An exposed β-strand edge poses a particular chemical problem. Its backbone offers hydrogen bonds that almost any strand could satisfy, so a binder also has to recognize the side chains around it. The site here, on a condensation domain-containing protein from Streptomyces, sets such a strand beside a largely nonpolar helix. The starting design, a 75-residue minibinder, pairs its second strand with the target's strand and lays its own helix along the target's.

Target sequence: MFGGLGALPRPGDFGEPDVRYLPLPLGDAVRIRENMAGERKWRFGARPVIRALTYGVRPPDTDGLLTMHVSWTEPVVDEPLEQIVDRIAATLSL

Starting design: GIKVTGTYRSPFFSLSITWYPLPRPKKKKKKEEEAKPAKPPKKVEELLEELLEFAKKLFKEVIKIVKKKKKKKKD

Predicted structure:
Amino acid sequence: MFGGLGALPRPGDFGEPDVRYLPLPLGDAVRIRENMAGERKWRFGARPVIRALTYGVRPPDTDGLLTMHVSWTEPVVDEPLEQIVDRIAATLSL
Amino acid sequence: GIKVTGTYRSPFFSLSITWYPLPRPKKKKKKEEEAKPAKPPKKVEELLEELLEFAKKLFKEVIKIVKKKKKKKKD
């Protein structure tokens, strides 16, 4: 069994990613909101939480995936930042 | 196709916009122009410029919100 992976703090410590699929003007998209442990800034400190929001879009008639990935560490901006990013994604067009 | 990435960093967030060309599974794939006519390089470059401008705008909005909270704390 591999339950002891070096005692690393694990992604599961912050819950499951929130994955949603939705249409955008750019094309069919997926929105992933997740939190993860970041690198320690101090040897003795707790790992900071990295907050992330990712949109992946597949524009029709193309052979590629366009991604917009935003990450931050300050929880006080979670909601306003997510709202702004969501609005950008909803209004982008090619 | 080629991968293209644009990145914007600020004290409050980091934003990256990437175009990943997807390999074609060959299954009879169509060549959708297998020739790659999807023009990703050109449209992607224009999209990256627009998204970077949006990122700057986003940064400005976030700073405004953060400063507003800090000012309320002070007084």
């Amino acid at each position: 069994m591999f339950g002891g992976l070096g005692a690393l703090p694990r992604p599961g410590d912050f819950g499951e990613p929130d994955v949603r699929y939705l249409p955008l003007p750019l094309g069919d998209a997926v929105r992933i909101r997740e939190n993860m442990a970041g690198e320690r800034k101090w040897r003795f400190g707790a790992r900071p939480v990295i907050r992330a929001l990712t949109y992946g879009v597949r524009p029709p008639d193309t052979d590629g995936l366009l991604t917009m990935h935003v990450s931050w560490t300050e929880p006080v901006v979670d909601e306003p930042l997510e709202q702004i990013v969501d609005r950008i994604a909803a209004t982008l067009s090619l | 196709g080629i991968k293209v990435t644009g990145t914007y960093r600020s004290p409050f967030f980091s934003l990256s916009i990437t175009w990943y060309p997807l390999p074609r599974p060959k299954k009879k794939k169509k060549k959708e122009e297998e020739a790659k006519p999807a023009k990703p390089p050109k449209k992607v470059e224009e999209l990256l410029e627009e998204l970077l401008e949006f990122a700057k705008k986003l940064f400005k909005e976030v700073i405004k919100i953060v400063k507003k909270k800090k000012k309320k704390k002070k007084d």

All the structures and binding outcomes that follow are computed, and none has been measured. Each variant is built on the best design so far and compared with it.

What happens when the binder takes Phe12 to Val, Ser14 to Gln and Ile17 to Tyr?

Result: The combination is predicted to be neutral and is not kept. Position 14, on the pairing strand, hydrogen-bonds to the target's Ser71 through its backbone, which glutamine does just as serine did. Loop position 12 and strand position 17 only graze the target before and after.

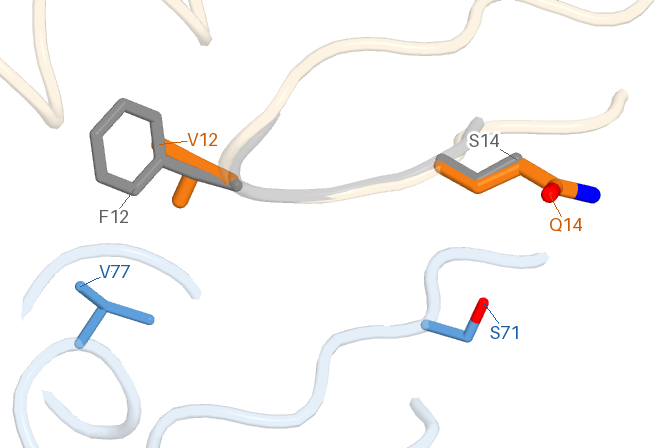
Ser14 to Gln and Phe12 to Val near the target's Ser71 and Val77, with old side chains in gray, new ones in orange and target residues in blue. Throughout, dashed lines are the polar contacts of just the one model drawn; the discussion ignores those that don't recur across predictions.

How does Leu51 to Val, in the binder's helix, fare?

Result: Predicted affinity rises, and this becomes the best design so far. Valine rests against the target's Leu92, as leucine did. On the binder's strand, Ile17 gains the target's Leu66 while Leu15 loses Met68. The shorter side chain may let helix and strand settle differently, though the contacts offer no clear explanation.

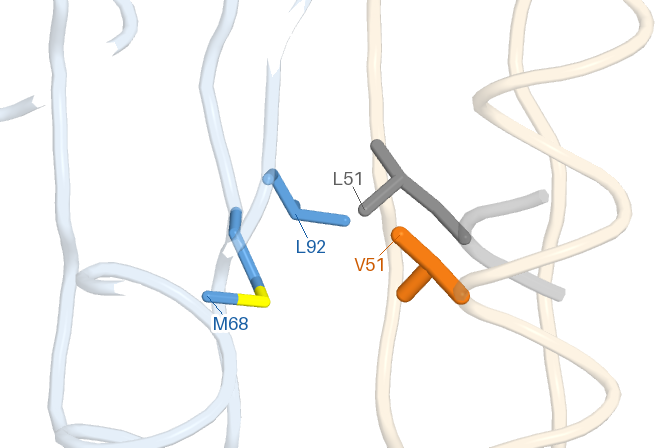
Leu51 to Val, with the target's Met68 and Leu92.

What about Leu15 to Gly in the strand, together with Leu47 to Gln in the helix?

Result: The pair is predicted to be deleterious, so both leucines stay. Leu15 lies against the target's Val70, which glycine hardly reaches. Leu47 sits among the target's Leu66, Leu92 and Leu94, and polar glutamine holds only Leu94. Both substitutions give up nonpolar contact, so either could be responsible.

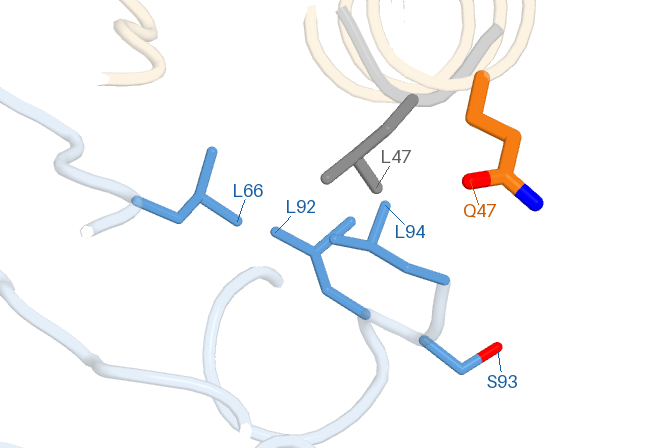
Leu47 to Gln beside the target's Leu66, Leu92, Ser93 and Leu94.

Do Ser16 to His and Val66 to Ile in the binder make a difference?

Result: They are predicted to be tolerated, without displacing the best design so far. Histidine keeps the strand's backbone hydrogen bond to the target's His69. In the helix, the longer isoleucine turns a glancing contact with the target's Val77 into real packing, but no net benefit follows.

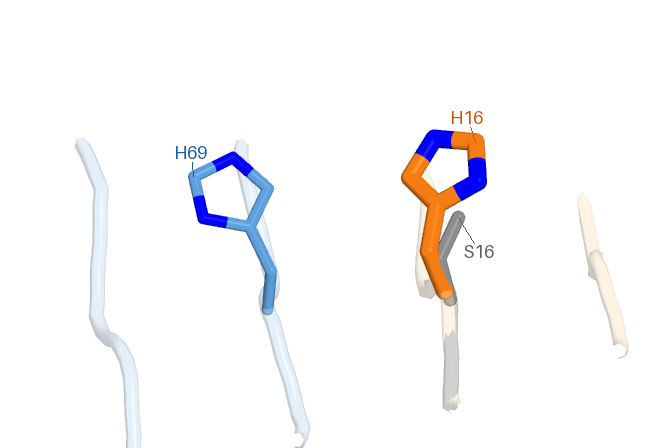
Ser16 to His across from the target's His69.

What if the binder's Leu15 goes to Gln and its Glu61 to Ala?

Result: Predicted affinity falls sharply, and the variant is dropped. Before the change, Leu15 contacts the target's Val70 and Glu61, in the helix, leans on Ile84. Afterward the binder cannot be placed reliably, so there are no new contacts to read. A polar amide facing a nonpolar patch is a plausible cause, but it is not tested alone.

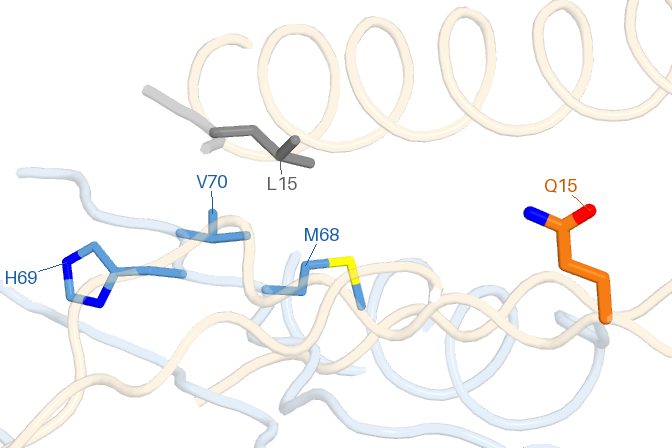
Leu15 to Gln, laid onto the earlier design's pose, with the target's Met68, His69 and Val70.

What does Pro21 to Leu do at the end of the binder's pairing strand?

Result: This substitution is predicted to impair binding, and proline stays. Proline only skims the target's Asp63 and Gly64, whereas leucine presses against Asp63. A bulky hydrocarbon may be a poor neighbor for that carboxylate, so the added contact need not be a useful one.

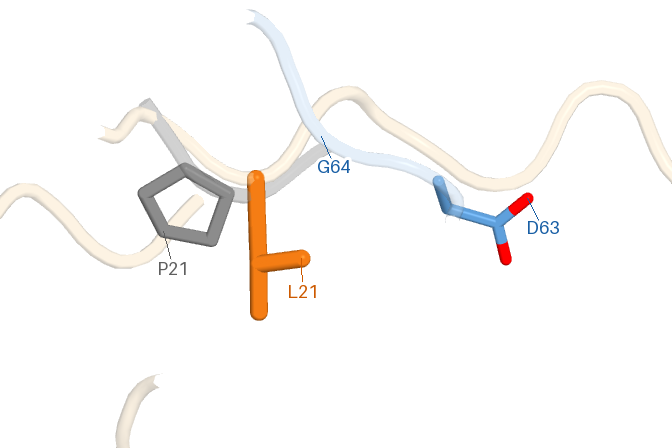
Pro21 to Leu next to the target's Asp63 and Gly64.

How does the binder respond to Leu15 to Tyr?

Result: The variant scores below the best design so far. Tyrosine still meets the target's Val70, and the binder's Ile17 picks up Met68, so lost contact does not explain it. Perhaps the rigid ring and its hydroxyl fit this nonpolar space less well than leucine does.

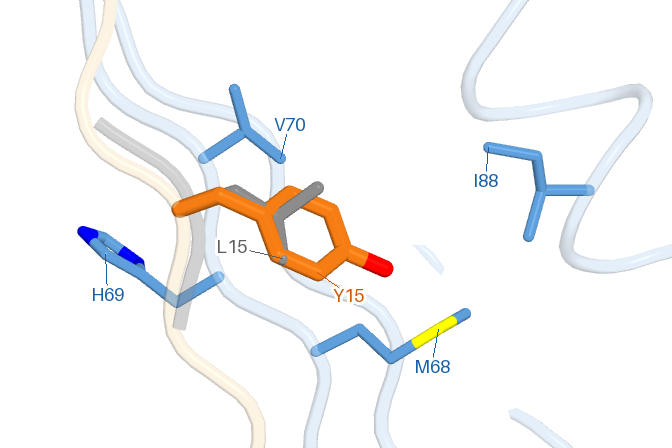
Leu15 to Tyr among the target's Met68, His69, Val70 and Ile88.

And Leu15 to Gln, this time with Leu47 to Ala?

Result: The pair is predicted to be severely damaging and is discarded. No dependable binding arrangement emerges. The original leucines cover the target's Val70 and its cluster of Leu66, Leu92 and Leu94. Both variants carrying Gln15 lose their footing, which casts suspicion on it, although the much smaller Ala47 may contribute.

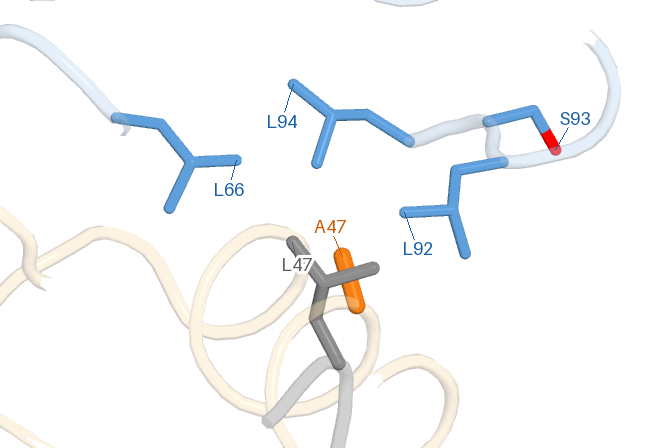
Leu47 to Ala, with the target's Leu66, Leu92, Ser93 and Leu94.

What comes of Leu47 to Ile and Phe54 to Ala, both in the binder's helix?

Result: The predicted effect is neutral, and neither is adopted. Isoleucine keeps the target's Leu66 and Leu94 and trades Leu92 for Leu26, so the cluster still has a sizable nonpolar partner. Alanine reaches the target's Ile88 as phenylalanine did, suggesting that the ring is dispensable. The binder's Arg24 also loses its salt bridge to the target's Asp63.

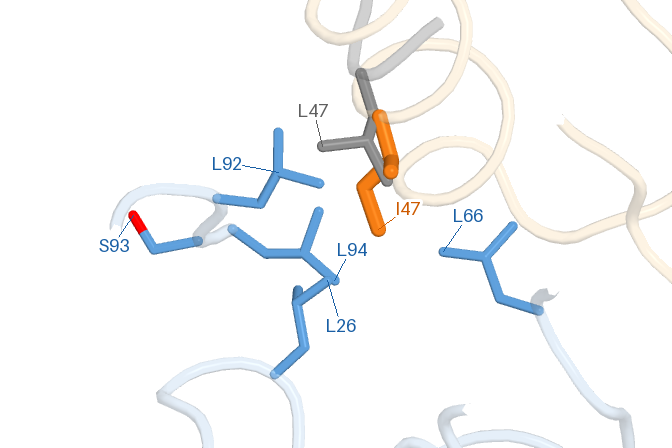
Leu47 to Ile amid the target's Leu26, Leu66, Leu92, Ser93 and Leu94.

What happens with Arg24 to Gln, in the loop after the binder's pairing strand?

Result: Predicted affinity holds about level, and arginine stays. The salt bridge to the target's Asp63 becomes a hydrogen bond. Charge pairs on a protein's surface often add little because water competes for both partners, which may be the case here.

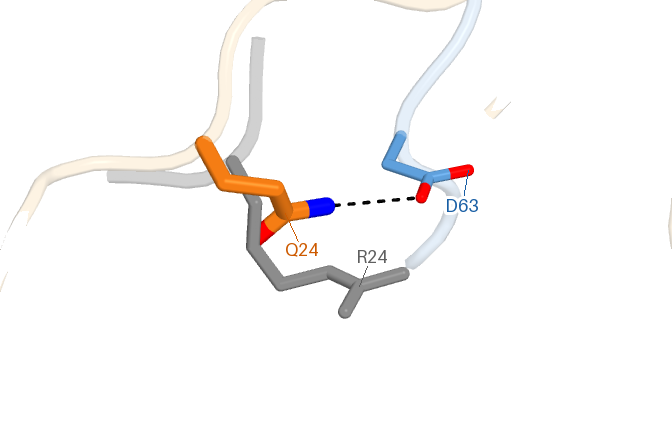
Arg24 to Gln and the target's Asp63.

How do Glu50 to Arg and Lys70 to Arg in the binder's helix play out?

Result: Together they are predicted to be beneficial, giving a new best design so far. Glu50 only brushes the target's Leu92, while the longer arginine hydrogen-bonds to the backbone of Ser93, near the end of the target chain. The binder's Leu15 and Ile17 both gain the target's Met68, and its Trp19 lets go of Pro59. Position 70 has no lasting target contact with either residue, so Arg50 is the likelier contributor, though it is not isolated.

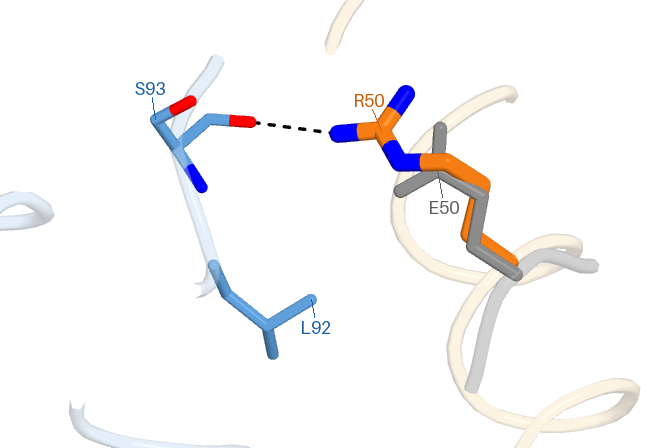
Glu50 to Arg near the target's Leu92 and Ser93.

What about Phe12 to Glu and Ser14 to Glu in the binder?

Result: This variant scores far below the best design so far and is set aside. Glu14 retains the backbone bond to the target's Ser71. Phe12 lightly touches the target from Ser71 to Glu74, whereas Glu12 grazes only Trp72. That small loss hardly explains so large a drop, but the added negative charge may be repelled by the target's Glu74.

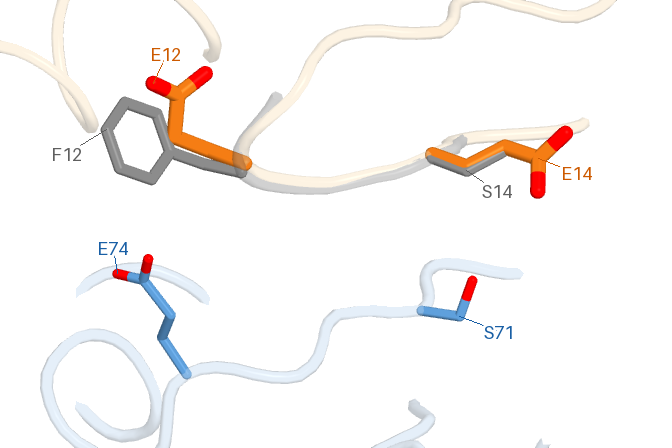
Ser14 to Glu and Phe12 to Glu, with the target's Ser71 and Glu74.

What follows from Ser16 to Thr, Leu22 to Phe and Leu47 to Met?

Result: Predicted affinity falls, so none is carried forward. Thr16 keeps the backbone bond to the target's His69, and Met47 contacts the same target leucines as Leu47. In the binder's loop, Phe22 preserves the backbone bond to the target's Asp63, but its packing moves from Arg58, Asp63 and Gly64 to Gly64 and Leu65. That shift is a possible cause, as is the loss of contact between the binder's Phe54 and the target's Leu92.

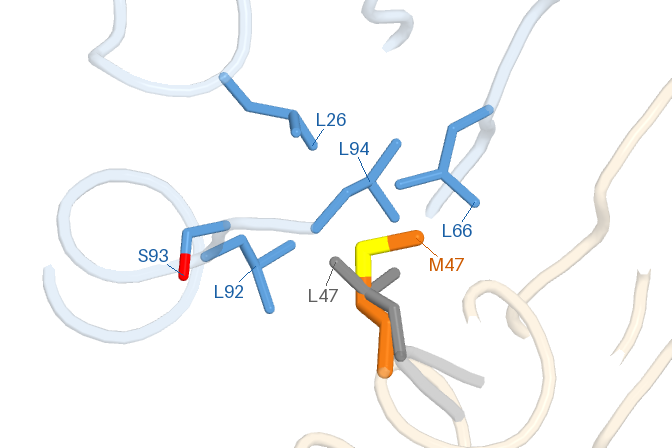
Leu47 to Met, with the target's Leu26, Leu66, Leu92, Ser93 and Leu94.

How does the binder fare with Ser14 to Glu, Leu58 to Ala and Val62 to Leu?

Result: The set is predicted to improve binding and becomes the best design so far. In the binder's helix, Ala58 keeps the target's Ile84 but gives up Leu81. One turn along, Leu62 spreads over the target's Val77, Pro80, Leu81 and Ile84, where valine packed only against Leu81. The smaller residue may be making room for the larger. The binder's Glu61 also gains a salt bridge to the target's Arg87. Glu14 keeps its backbone bond to the target's Ser71, and its presence here suggests that the earlier two-glutamate penalty depended on Glu12.

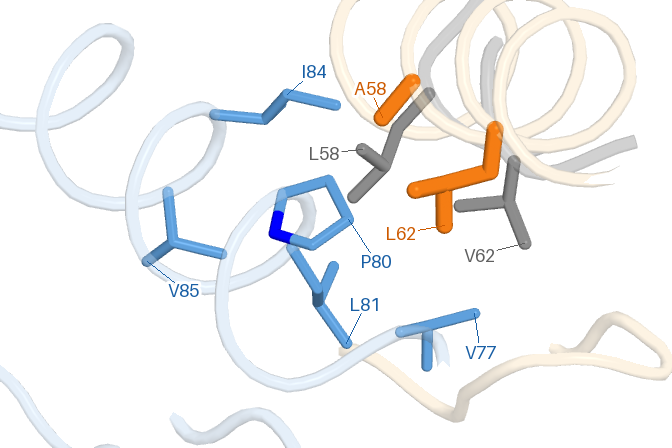
Val62 to Leu and Leu58 to Ala against the target's Val77, Pro80, Leu81, Ile84 and Val85.

What is the effect of Thr18 to Tyr in the binder's strand with Leu47 to Thr in its helix?

Result: They are predicted to be strongly deleterious and are not kept. Tyr18 preserves the backbone bond to the target's Thr67 and adds packing on Thr67 and His69. Thr47 holds the target's Leu26 and Leu92 but loses Leu66 and Leu94, and the binder's Glu61 parts from the target's Ile84 and Arg87. A short, polar residue in the leucine cluster is a likely cost, though tyrosine cannot be cleared.

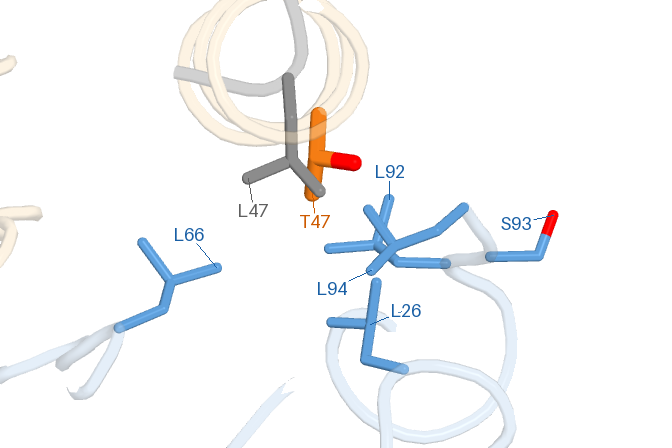
Leu47 to Thr beside the target's Leu26, Leu66, Leu92, Ser93 and Leu94.

What about Tyr20 to Val, Leu47 to Met and Phe54 to Leu?

Result: The prediction is essentially unchanged, and the best design so far stands. Val20 keeps the strand's backbone bond to the target's Leu65 but loses tyrosine's packing on Leu65 and Thr67. Leu54 retains the target's Ile88 without Leu92. Met47 gives up the target's Leu26 yet still covers Leu66, Leu92 and Leu94, so a long nonpolar side chain appears adequate there.

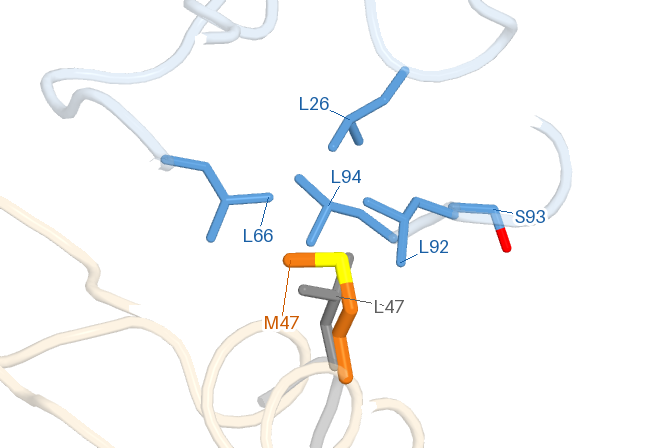
Leu47 to Met among the target's Leu26, Leu66, Leu92, Ser93 and Leu94.

What does Phe13 to Tyr do at the start of the binder's pairing strand?

Result: It is predicted to be damaging, and phenylalanine stays. Both rings lie against the target's Val70 and Leu81, so the added hydroxyl may be poorly accommodated in these oily surroundings. Farther away, the binder's Ile17, Leu47 and Phe54 lose the target's Met68, Leu26 and Leu92, respectively, hinting at a shift in fit.

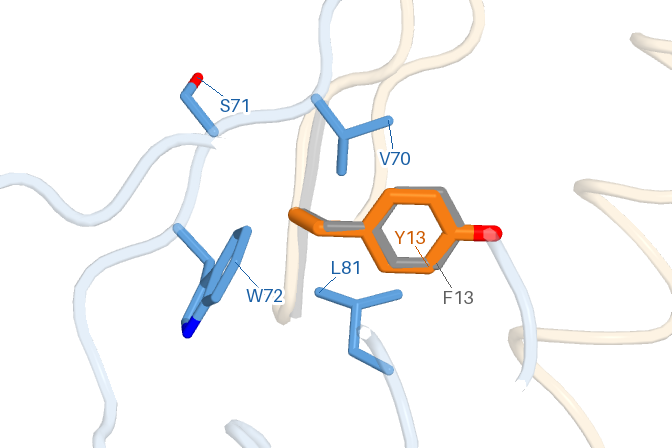
Phe13 to Tyr, with the target's Val70, Ser71, Trp72 and Leu81.

How do Tyr20 to Val and Pro21 to Gln fare together?

Result: They are predicted to be tolerated but bring no gain, and are left out. Val20 again keeps the backbone bond to the target's Leu65 while shedding side-chain contact. Gln21, like proline, only skims the target's Asp63 and Gly64. This suggests that the earlier penalty at position 21 came from leucine itself more than from losing proline.

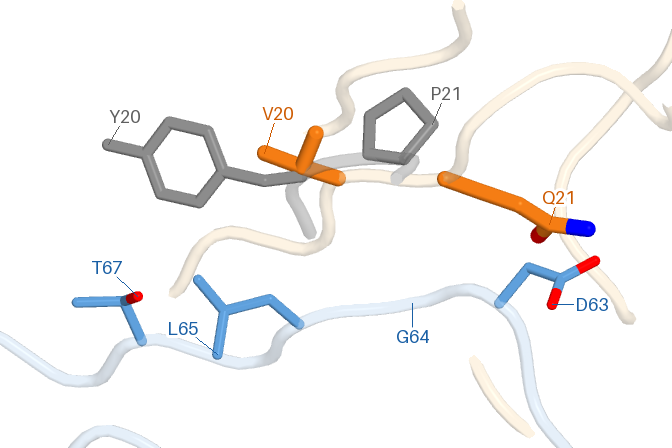
Tyr20 to Val and Pro21 to Gln near the target's Asp63, Gly64, Leu65 and Thr67.

The best design overall carries Ser14 to Glu, Glu50 to Arg, Leu51 to Val, Leu58 to Ala, Val62 to Leu and Lys70 to Arg. It is predicted to bind far better than the starting design, and its interface is modelled with confidence.

Final design: GIKVTGTYRSPFFELSITWYPLPRPKKKKKKEEEAKPAKPPKKVEELLERVLEFAKKAFKELIKIVKKKRKKKKD

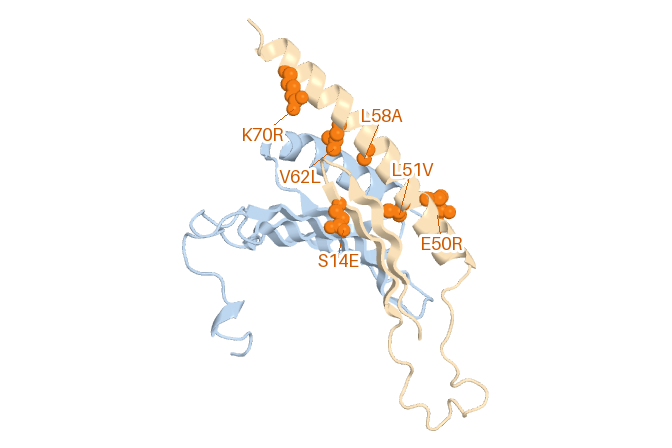
The whole final complex, with the target in pale blue, the binder in pale orange and the side chains that differ from the start as orange spheres.

The predictions favor a binder whose strand pairs with the target's Asp63, Leu65, Thr67, His69 and Ser71 through the backbone of positions 22, 20, 18, 16 and 14. Side chains at 14, 16 and 20 have some latitude. The nonpolar face looks more selective, favoring the binder's Phe13 against the target's Val70 and Leu81, and its Leu15 against Met68 and Val70. The binder's Ile17 and Trp19 extend that face over the target's Leu66.

On the binder's helix, the predictions favor a sizable nonpolar residue at 47 for the target's leucine cluster, with leucine retained and isoleucine or methionine tolerated in some combinations. They also favor valine at 51 against the target's Leu92, and a small residue at 58 paired with leucine at 62 to cover the target's surface from Val77 to Ile84. The binder's Arg50 and Glu61 supply polar links to the target's Ser93 backbone and Arg87, though neither is tested alone.

The substitutions to avoid, on these predictions, are tyrosine at binder position 13 or 15 and leucine at 21. Glycine or glutamine at 15, small or polar residues at 47 and glutamate at 12 also look risky, although each appears only alongside another substitution.